Biochemist: What surface does this minibinder cover on its target, a SnoaL-like protein from Gammaproteobacteria?

The target sequence is: MDNHNRSTTTGQPDWLSKFVTTYQQLSTDNLTLLEDIYAESVEFQDPMHFVSGLSNLQSYFHNLYTNLKECRFEITDVIFNEREAAIYWVMNYRHPKLNNGKTVTVEGHSRLKGHDGRVHYHRDYLDLGAMLYEQIPVIGAFVKQVKRRASK

The starting binder, of 82 residues, is: GLEETIKKFEDFIKTLDDEEAKKGSKEFMDSFLASVLEFQQFIKDDGPDDPEDQKDLAQAEKQFAENMQIVKDFFEDFRPNQ

The two are predicted to dock like this:
Amino acid sequence: MDNHNRSTTTGQPDWLSKFVTTYQQLSTDNLTLLEDIYAESVEFQDPMHFVSGLSNLQSYFHNLYTNLKECRFEITDVIFNEREAAIYWVMNYRHPKLNNGKTVTVEGHSRLKGHDGRVHYHRDYLDLGAMLYEQIPVIGAFVKQVKRRASK
Amino acid sequence: GLEETIKKFEDFIKTLDDEEAKKGSKEFMDSFLASVLEFQQFIKDDGPDDPEDQKDLAQAEKQFAENMQIVKDFFEDFRPNQ
């Protein structure tokens, strides 16, 4: 009745429990924590980049959290077995050139494969339109103004 | 102008690894470009000697270039250091 923490589920393998807890706490100040949850040979992918190896992944996450202000992932559901998981999340972030500097909210999910206490494969699925293209100021407002003038 | 912006952005698209990212970026550019070209044609049809129309067109072209740069910077700012 009183359990409001839906990001951790009883019976999760240790690699997944560590991942879920750590992933939601990441910031530019604690990216050494990636060493605790990812294998050295991790393969990571999202719609923007393919990243191979922990060192490159630390660099990628550093760039992510530096460029997306107040970036935070909230894990809302987890489906798993001993070796794989689907984690569902909401990401909130701000960027000065997107959405007039206001919070952007993007839903997505990740496929994880883990063993020996670490994630070895991570793929993010999210809509690039929702994350980027739809958040950019549109020429369309300008064109609509011109068309309104012409229709008088 | 527009030709330079288009070429520069198409060159950027070639640097992307992901097919969804390539397609999305191309579609984004094409959509904005269509709006600018539609306005150019509207001005030509209405008589192109109106200074306000020329100013508005210049602003639309500037906004097109700026928006292409925002997409490019977004992808490049996240690129892992080597």

Structural biologist: A largely hydrophobic surface of helices and loops, with a strand alongside. The binder meets it with its second and third helices and nearby loops. All the structures are computer models, and every effect on binding is predicted from them rather than measured. Each step is compared with the parent, the best design so far.

Biochemist: In helix 2, the backbone of binder A21 hydrogen-bonds to target Y133. Does the A21I variant bind more tightly or more loosely than the parent?

Structural biologist: Far more loosely, by prediction. No reliable bound arrangement emerges, so I can only infer that the branched side chain is hard to accommodate in this parent.

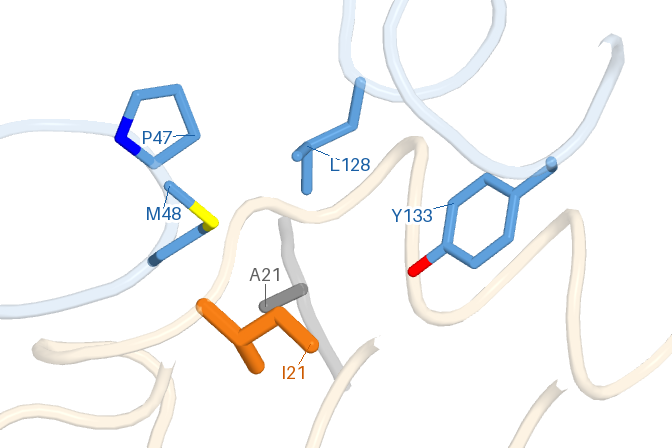
A21I overlaid on the parent's pose near target M48, L128 and Y133, with the old side chain gray, the new one orange and target residues blue. Only one of the repeated predictions is pictured each time, with dashes for its possible hydrogen bonds; the description keeps to bonds found in a majority of the models.

Biochemist: Take A21S, D56W and R79Y. Besides A21's bond, the backbone of binder R79 bonds to target N63, while D56 in helix 3 has no steady partner. Better, worse or the same?

Structural biologist: Predicted to be far worse. The binder cannot be placed with confidence, and no single substitution can be blamed.

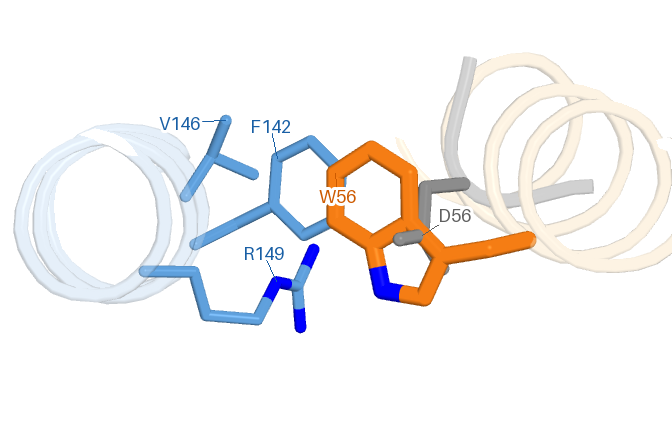
D56W overlaid on the parent's pose, with target F142, V146 and R149.

Biochemist: In helix 3, A60 touches target F142, F75 meets M48, H49 and L132, and D77 meets N67. How do A60T, F75E and D77H change affinity?

Structural biologist: They are expected to lower it. T60 only grazes target I139, and H77's backbone bond moves to target N63. E75 keeps target M48 and H49 but loses L132. A charge among hydrophobic side chains is plausibly costly, though it isn't tested alone.

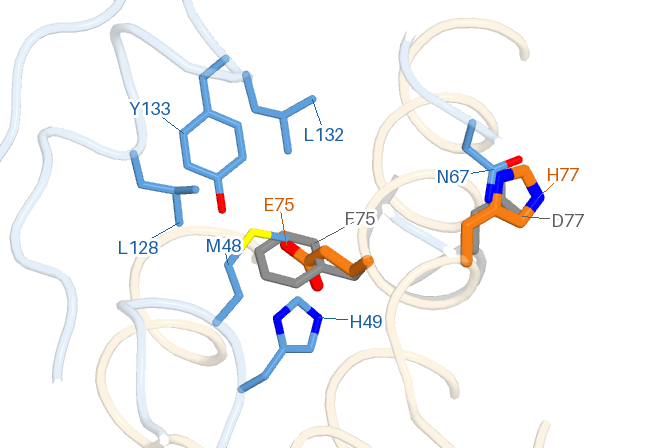
F75E and D77H, with target M48, H49, N67 and L132.

Biochemist: Back at the alanine bonded to target Y133, does binding survive A21W intact?

Structural biologist: No, predicted binding weakens sharply, with no trustworthy complex. The indole may simply need more room than helix 2 has here.

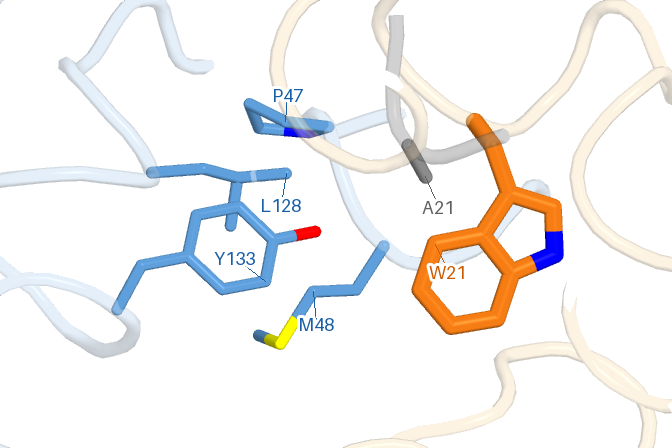
A21W overlaid on the parent's pose, with target P47, M48, L128 and Y133.

Biochemist: Binder loop residue D18 rests against target P47. Could D18L weaken the interaction, together with F75L and D77H beside target M48 and N67?

Structural biologist: Yes, severely, the prediction says. Without a dependable pose, there are no contacts to explain it. The starting design remains the parent.

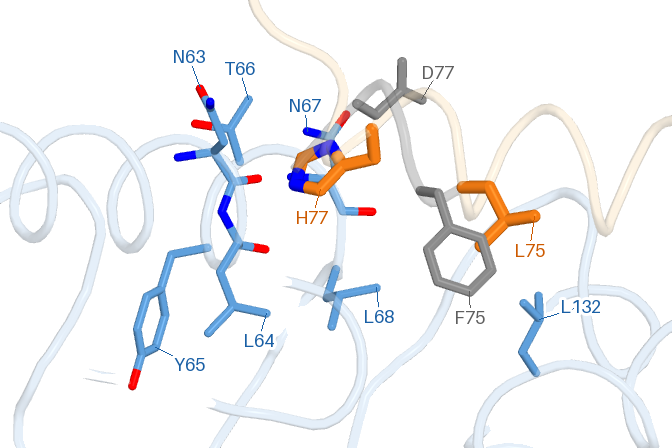
F75L and D77H overlaid on the parent's pose, with target N63, N67, L68 and L132.

Biochemist: What about D18T, D53Y and D56M? Of these aspartates, only D18 has a steady contact, with target P47. Tighter or looser?

Structural biologist: Far tighter, as modelled, and this becomes the parent. T18 hydrogen-bonds to the backbone of target P47 and nestles against P47, M48 and F50. In helix 3, M56 lies on target F142 and V146, while Y53 brushes A150. Replacing carboxylates probably suits these nonpolar patches, but the credit belongs to the set.

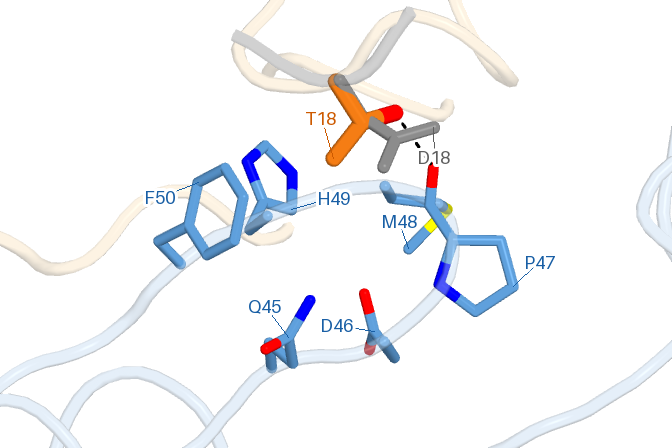
D18T, with target P47, M48 and F50.

Biochemist: Binder D77 leans on target N67 and bonds to it through the backbone. Is D77E better, worse or the same?

Structural biologist: Computed to be about the same, so D77 stays. E77 keeps those contacts and adds a hydrogen bond to target H95, which may barely repay the cost of displacing water.

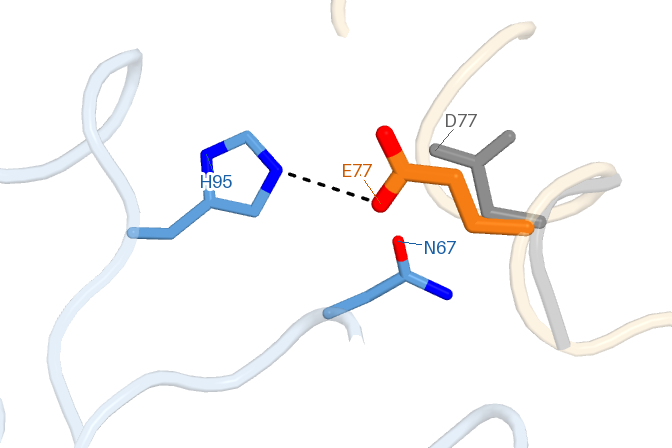
D77E, with target N67 and H95.

Biochemist: F28 in helix 2 covers target Y133 and I136. How does F28V change affinity?

Structural biologist: It is expected to leave it roughly unchanged. V28 still reaches Y133, and binder F32 picks up target I136, perhaps compensating for the missing ring.

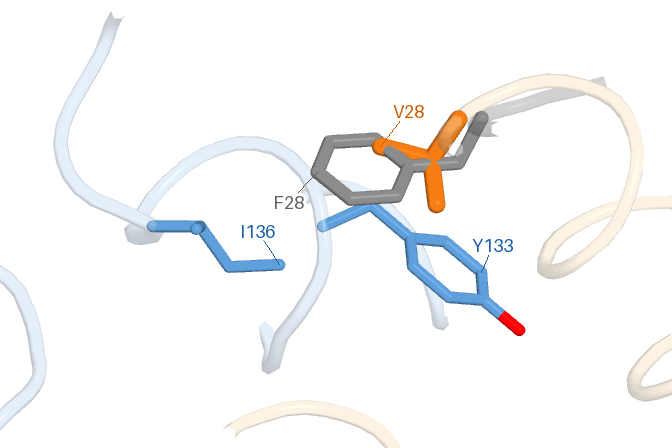
F28V, with target Y133 and I136.

Biochemist: One turn along, binder F32 sits on target I139. Does binding survive F32W intact?

Structural biologist: Yes, predicted binding holds about level. W32 contacts target V138 and I139 and hydrogen-bonds to the backbone of P137. The added contacts bring no clear gain, so the parent stands.

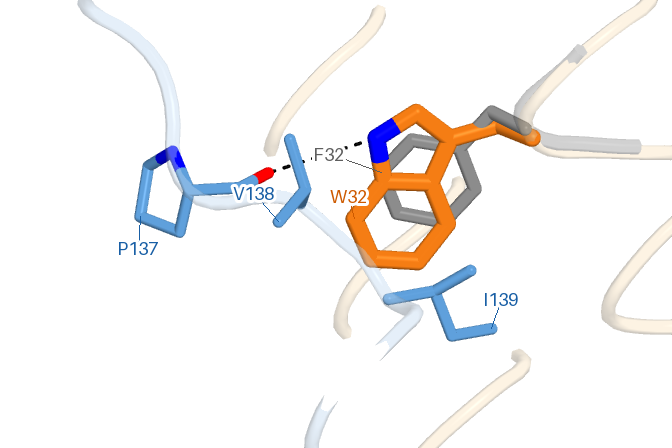
F32W, with target P137, V138 and I139.

Biochemist: Binder F78 lies among target M48, N63, L64, N67 and L68, while A21 and D77 bond to target Y133 and N67. Could A21I, D77N and F78S weaken the interaction?

Structural biologist: Unlikely; it is predicted to stay similar. I21 keeps its bond and touches target M48 and L128, N77 stays against N67, and S78 only skims the old site. So the isoleucine that hurts the starting design is tolerated here. Either the new parent or the accompanying substitutions might let the binder settle differently.

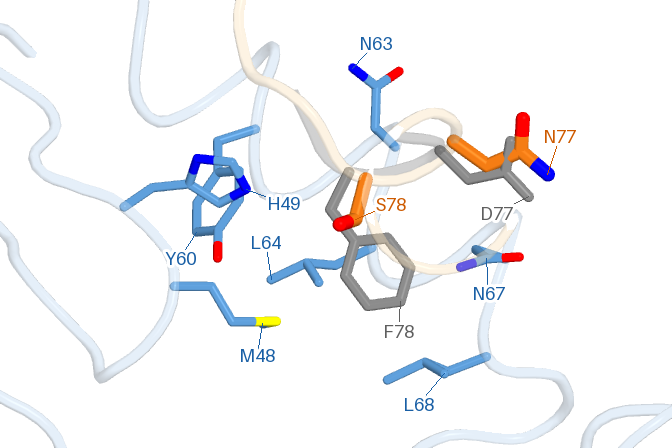
F78S and D77N, with target M48, N63, L64, N67 and L68.

Biochemist: With F78V alone, replacing that ring beside target L64 and L68, is binding tighter or looser?

Structural biologist: Neither; modelled binding is about equal. V78 retains target M48 and L64, suggesting that this parent doesn't need a large aromatic there.

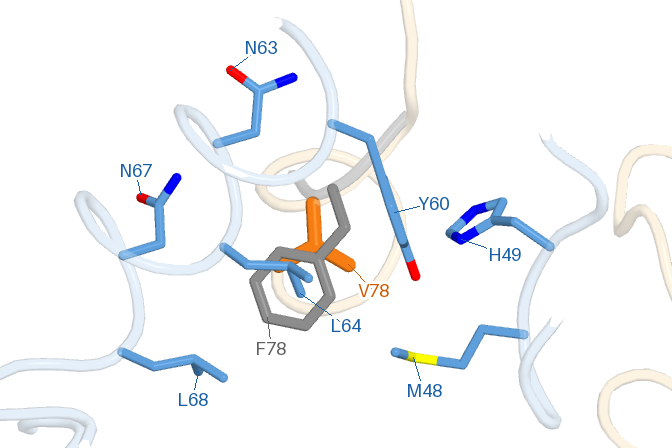
F78V, with target M48, L64 and L68.

Biochemist: The binder's terminal Q82 hardly reaches target N56. Is Q82M better, worse or the same?

Structural biologist: Much the same, by prediction. M82 settles against N56, but a chain end is probably too mobile for that to matter much.

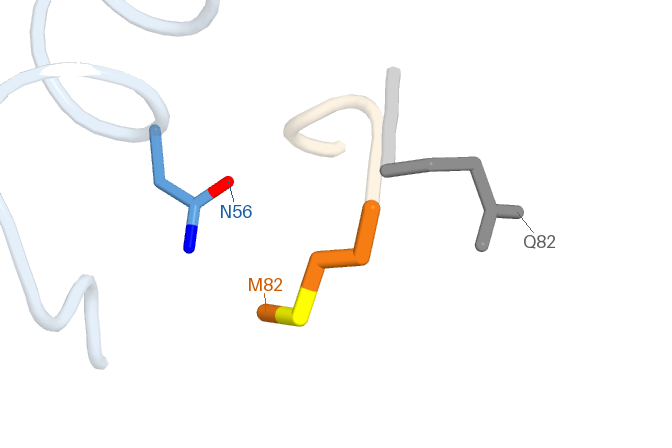
Q82M, with target N56.

Biochemist: Binder F32 touches target I139, and binder F39 and M56 share target F142 and V146. How do F32Y, F39I and M56R change affinity?

Structural biologist: Predicted affinity hardly moves, and the parent stays. Y32 keeps I139, I39 contacts target V143 and V146, and R56 lies along V146 while hydrogen-bonding to target Q145. Arginine's aliphatic stem may partly stand in for methionine.

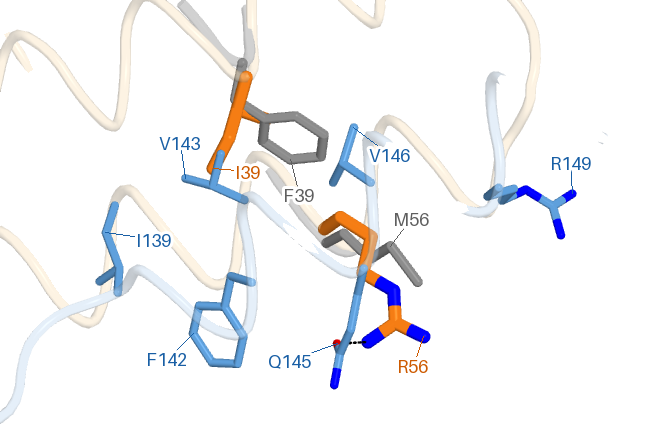
F39I and M56R, with target F142, V143, Q145 and V146.

Biochemist: S25 in helix 2 hydrogen-bonds to target Y133 through both backbone and side chain. Does binding survive S25Y intact?

Structural biologist: No, it is predicted to weaken. Y25 keeps only the backbone bond. Tyrosine has a hydroxyl too, but presumably holds it too far out to replace serine's.

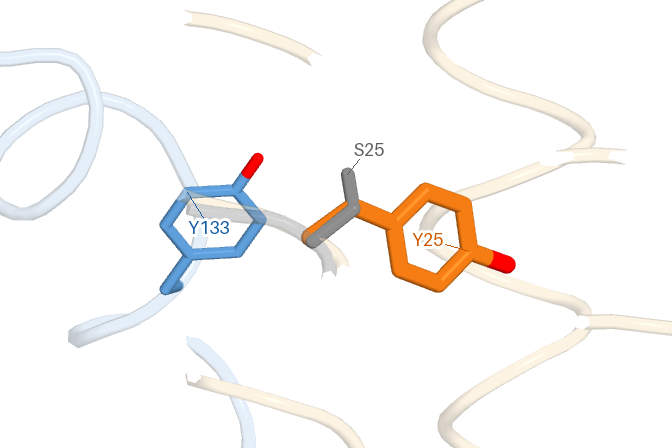
S25Y, with target Y133.

Biochemist: Binder F75 presses against target M48, L128 and L132. Could F75W weaken the interaction?

Structural biologist: Yes, the computed loss is large. W75 touches the same residues, but binder F74 loses target M48 and binder P80 loses target Y60. The bigger ring may push its neighbours out of place.

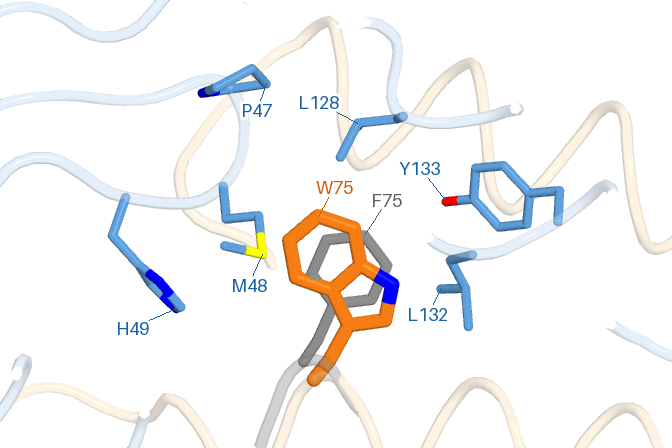
F75W, with target M48, L128 and L132.

Biochemist: In the binder's loops, D17 touches target H49 and N81's backbone bonds to target S59, while helical M56 covers target F142 and V146. Do D17L, M56I and N81L tighten or loosen binding?

Structural biologist: They are predicted to loosen it greatly. No convincing complex forms in the model, so the cause remains unresolved.

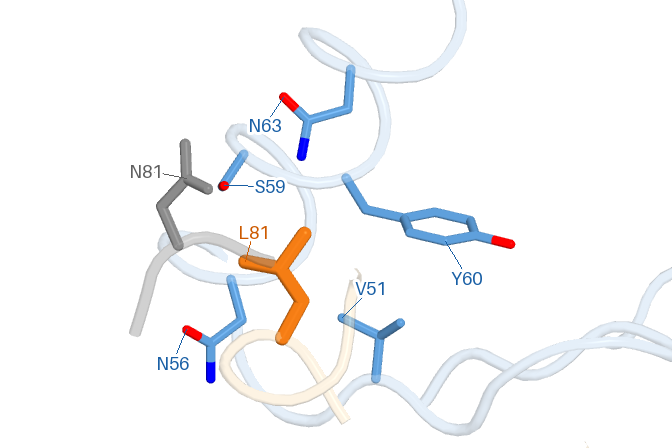
N81L overlaid on the parent's pose, with target N56, S59 and Y60.

Biochemist: Returning to the phenylalanine against target M48, L128 and L132, is F75I better, worse or the same?

Structural biologist: Better, by prediction, and it is carried forward. I75 keeps M48 and L132 and gains a backbone bond to target H49. Binder D17 and F78 also gain hydrogen bonds, to target F50 and N63 respectively. A compact hydrophobe may let the surrounding backbone seat better. Leucine appears only alongside other substitutions, so its poor showing is no clean test of that idea.

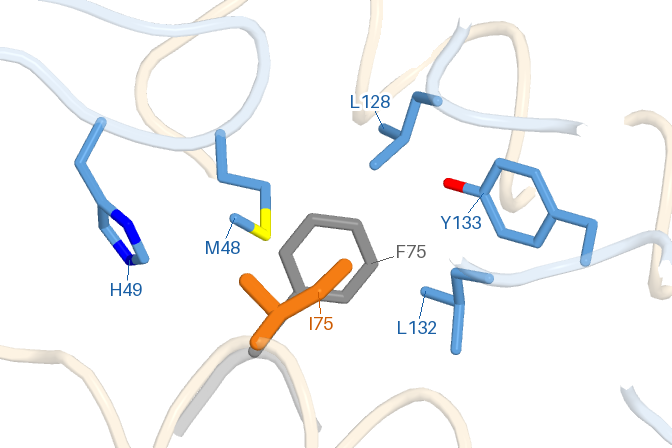
F75I, with target M48, H49, L128 and L132.

Biochemist: Binder F74 is surrounded by target M48, L68, H95, L98, M131 and L132. Binder F78 shares part of that site, and G24 grazes target Y133. How do G24N, F74G and F78Y change affinity?

Structural biologist: They are expected to lower it steeply. G74 scarcely reaches L132, and Y78 loses target M48, Y60 and N63. N24 contacts target L128 and Y133, but binder A21 and S25 lose their backbone bonds to Y133. An emptied pocket is a likely cause, though crowding at helix 2 could contribute.

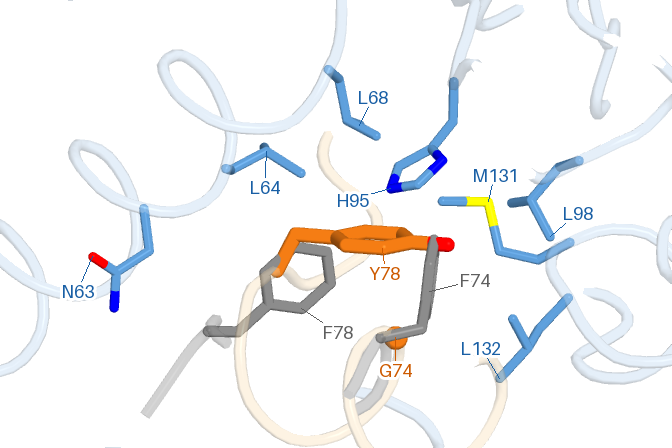
F78Y and F74G, with target L64, L68, L98, M131 and L132.

Biochemist: Binder S25 and F28 both meet target Y133, F28 also meets I136, and D77's backbone bonds to target N67. Does binding survive S25A, F28A and D77A intact?

Structural biologist: No, modelled binding weakens. A25 keeps only its backbone bond, A28 loses I136, and A77 touches N67 without bonding. Binder A21 also loses its bond to Y133. Since positions 28 and 77 tolerate other single substitutions, I suspect the missing serine hydroxyl, but this step doesn't isolate it.

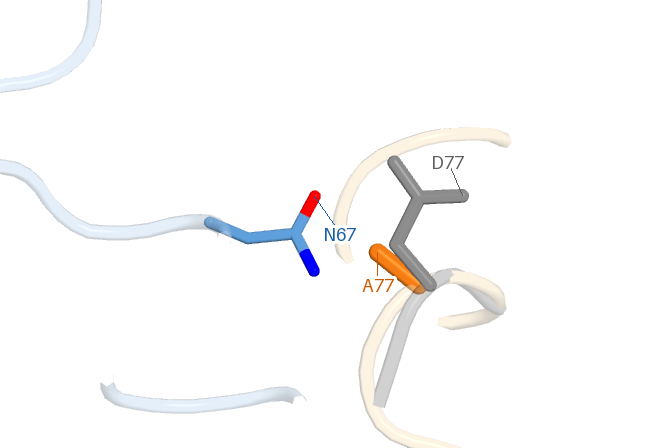
D77A, with target N67.

Biochemist: Which design comes out best overall?

Structural biologist: The one carrying D18T, D53Y, D56M and F75I, which is predicted to bind far better than the start.

Its sequence is: GLEETIKKFEDFIKTLDTEEAKKGSKEFMDSFLASVLEFQQFIKDDGPDDPEYQKMLAQAEKQFAENMQIVKDFIEDFRPNQ

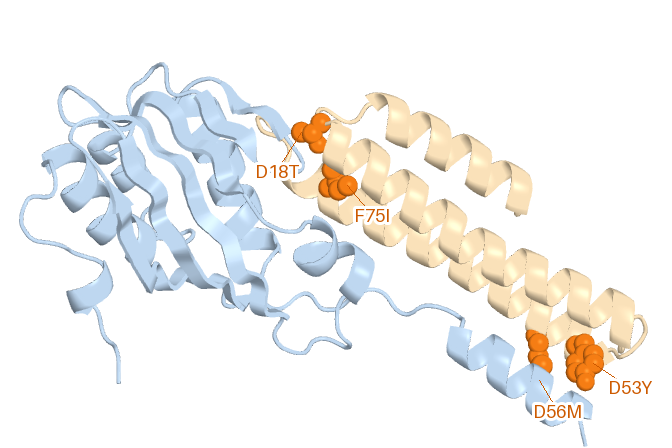
The whole final complex, with the target pale blue, the binder pale orange and side chains that differ from the start as orange spheres.

Biochemist: So what does this target want from a binder?

Structural biologist: The predictions favor well-fitted hydrophobic side chains around target M48 and L132. Binder F74 appears to fill the central pocket, and at position 75 isoleucine beats phenylalanine, which far outdoes tryptophan. Beside target Y133, they favor small residues: serine at binder position 25 for its hydrogen bond, and alanine as the safest choice at 21.

They also favor binder T18, Y53 and M56 as a group over aspartates, with threonine bonding to the target's P47 loop and the other two covering the helix around target V146. Binder positions 28, 32, 77, 78 and 82 each accept a single substitution with little predicted change, even when it adds a hydrogen bond.

The predictions argue against bulky rings at binder positions 21 and 25 and tryptophan at 75. Less certainly, because those substitutions come in combinations, they also argue against putting a charge at 75 or stripping the side chain from 74.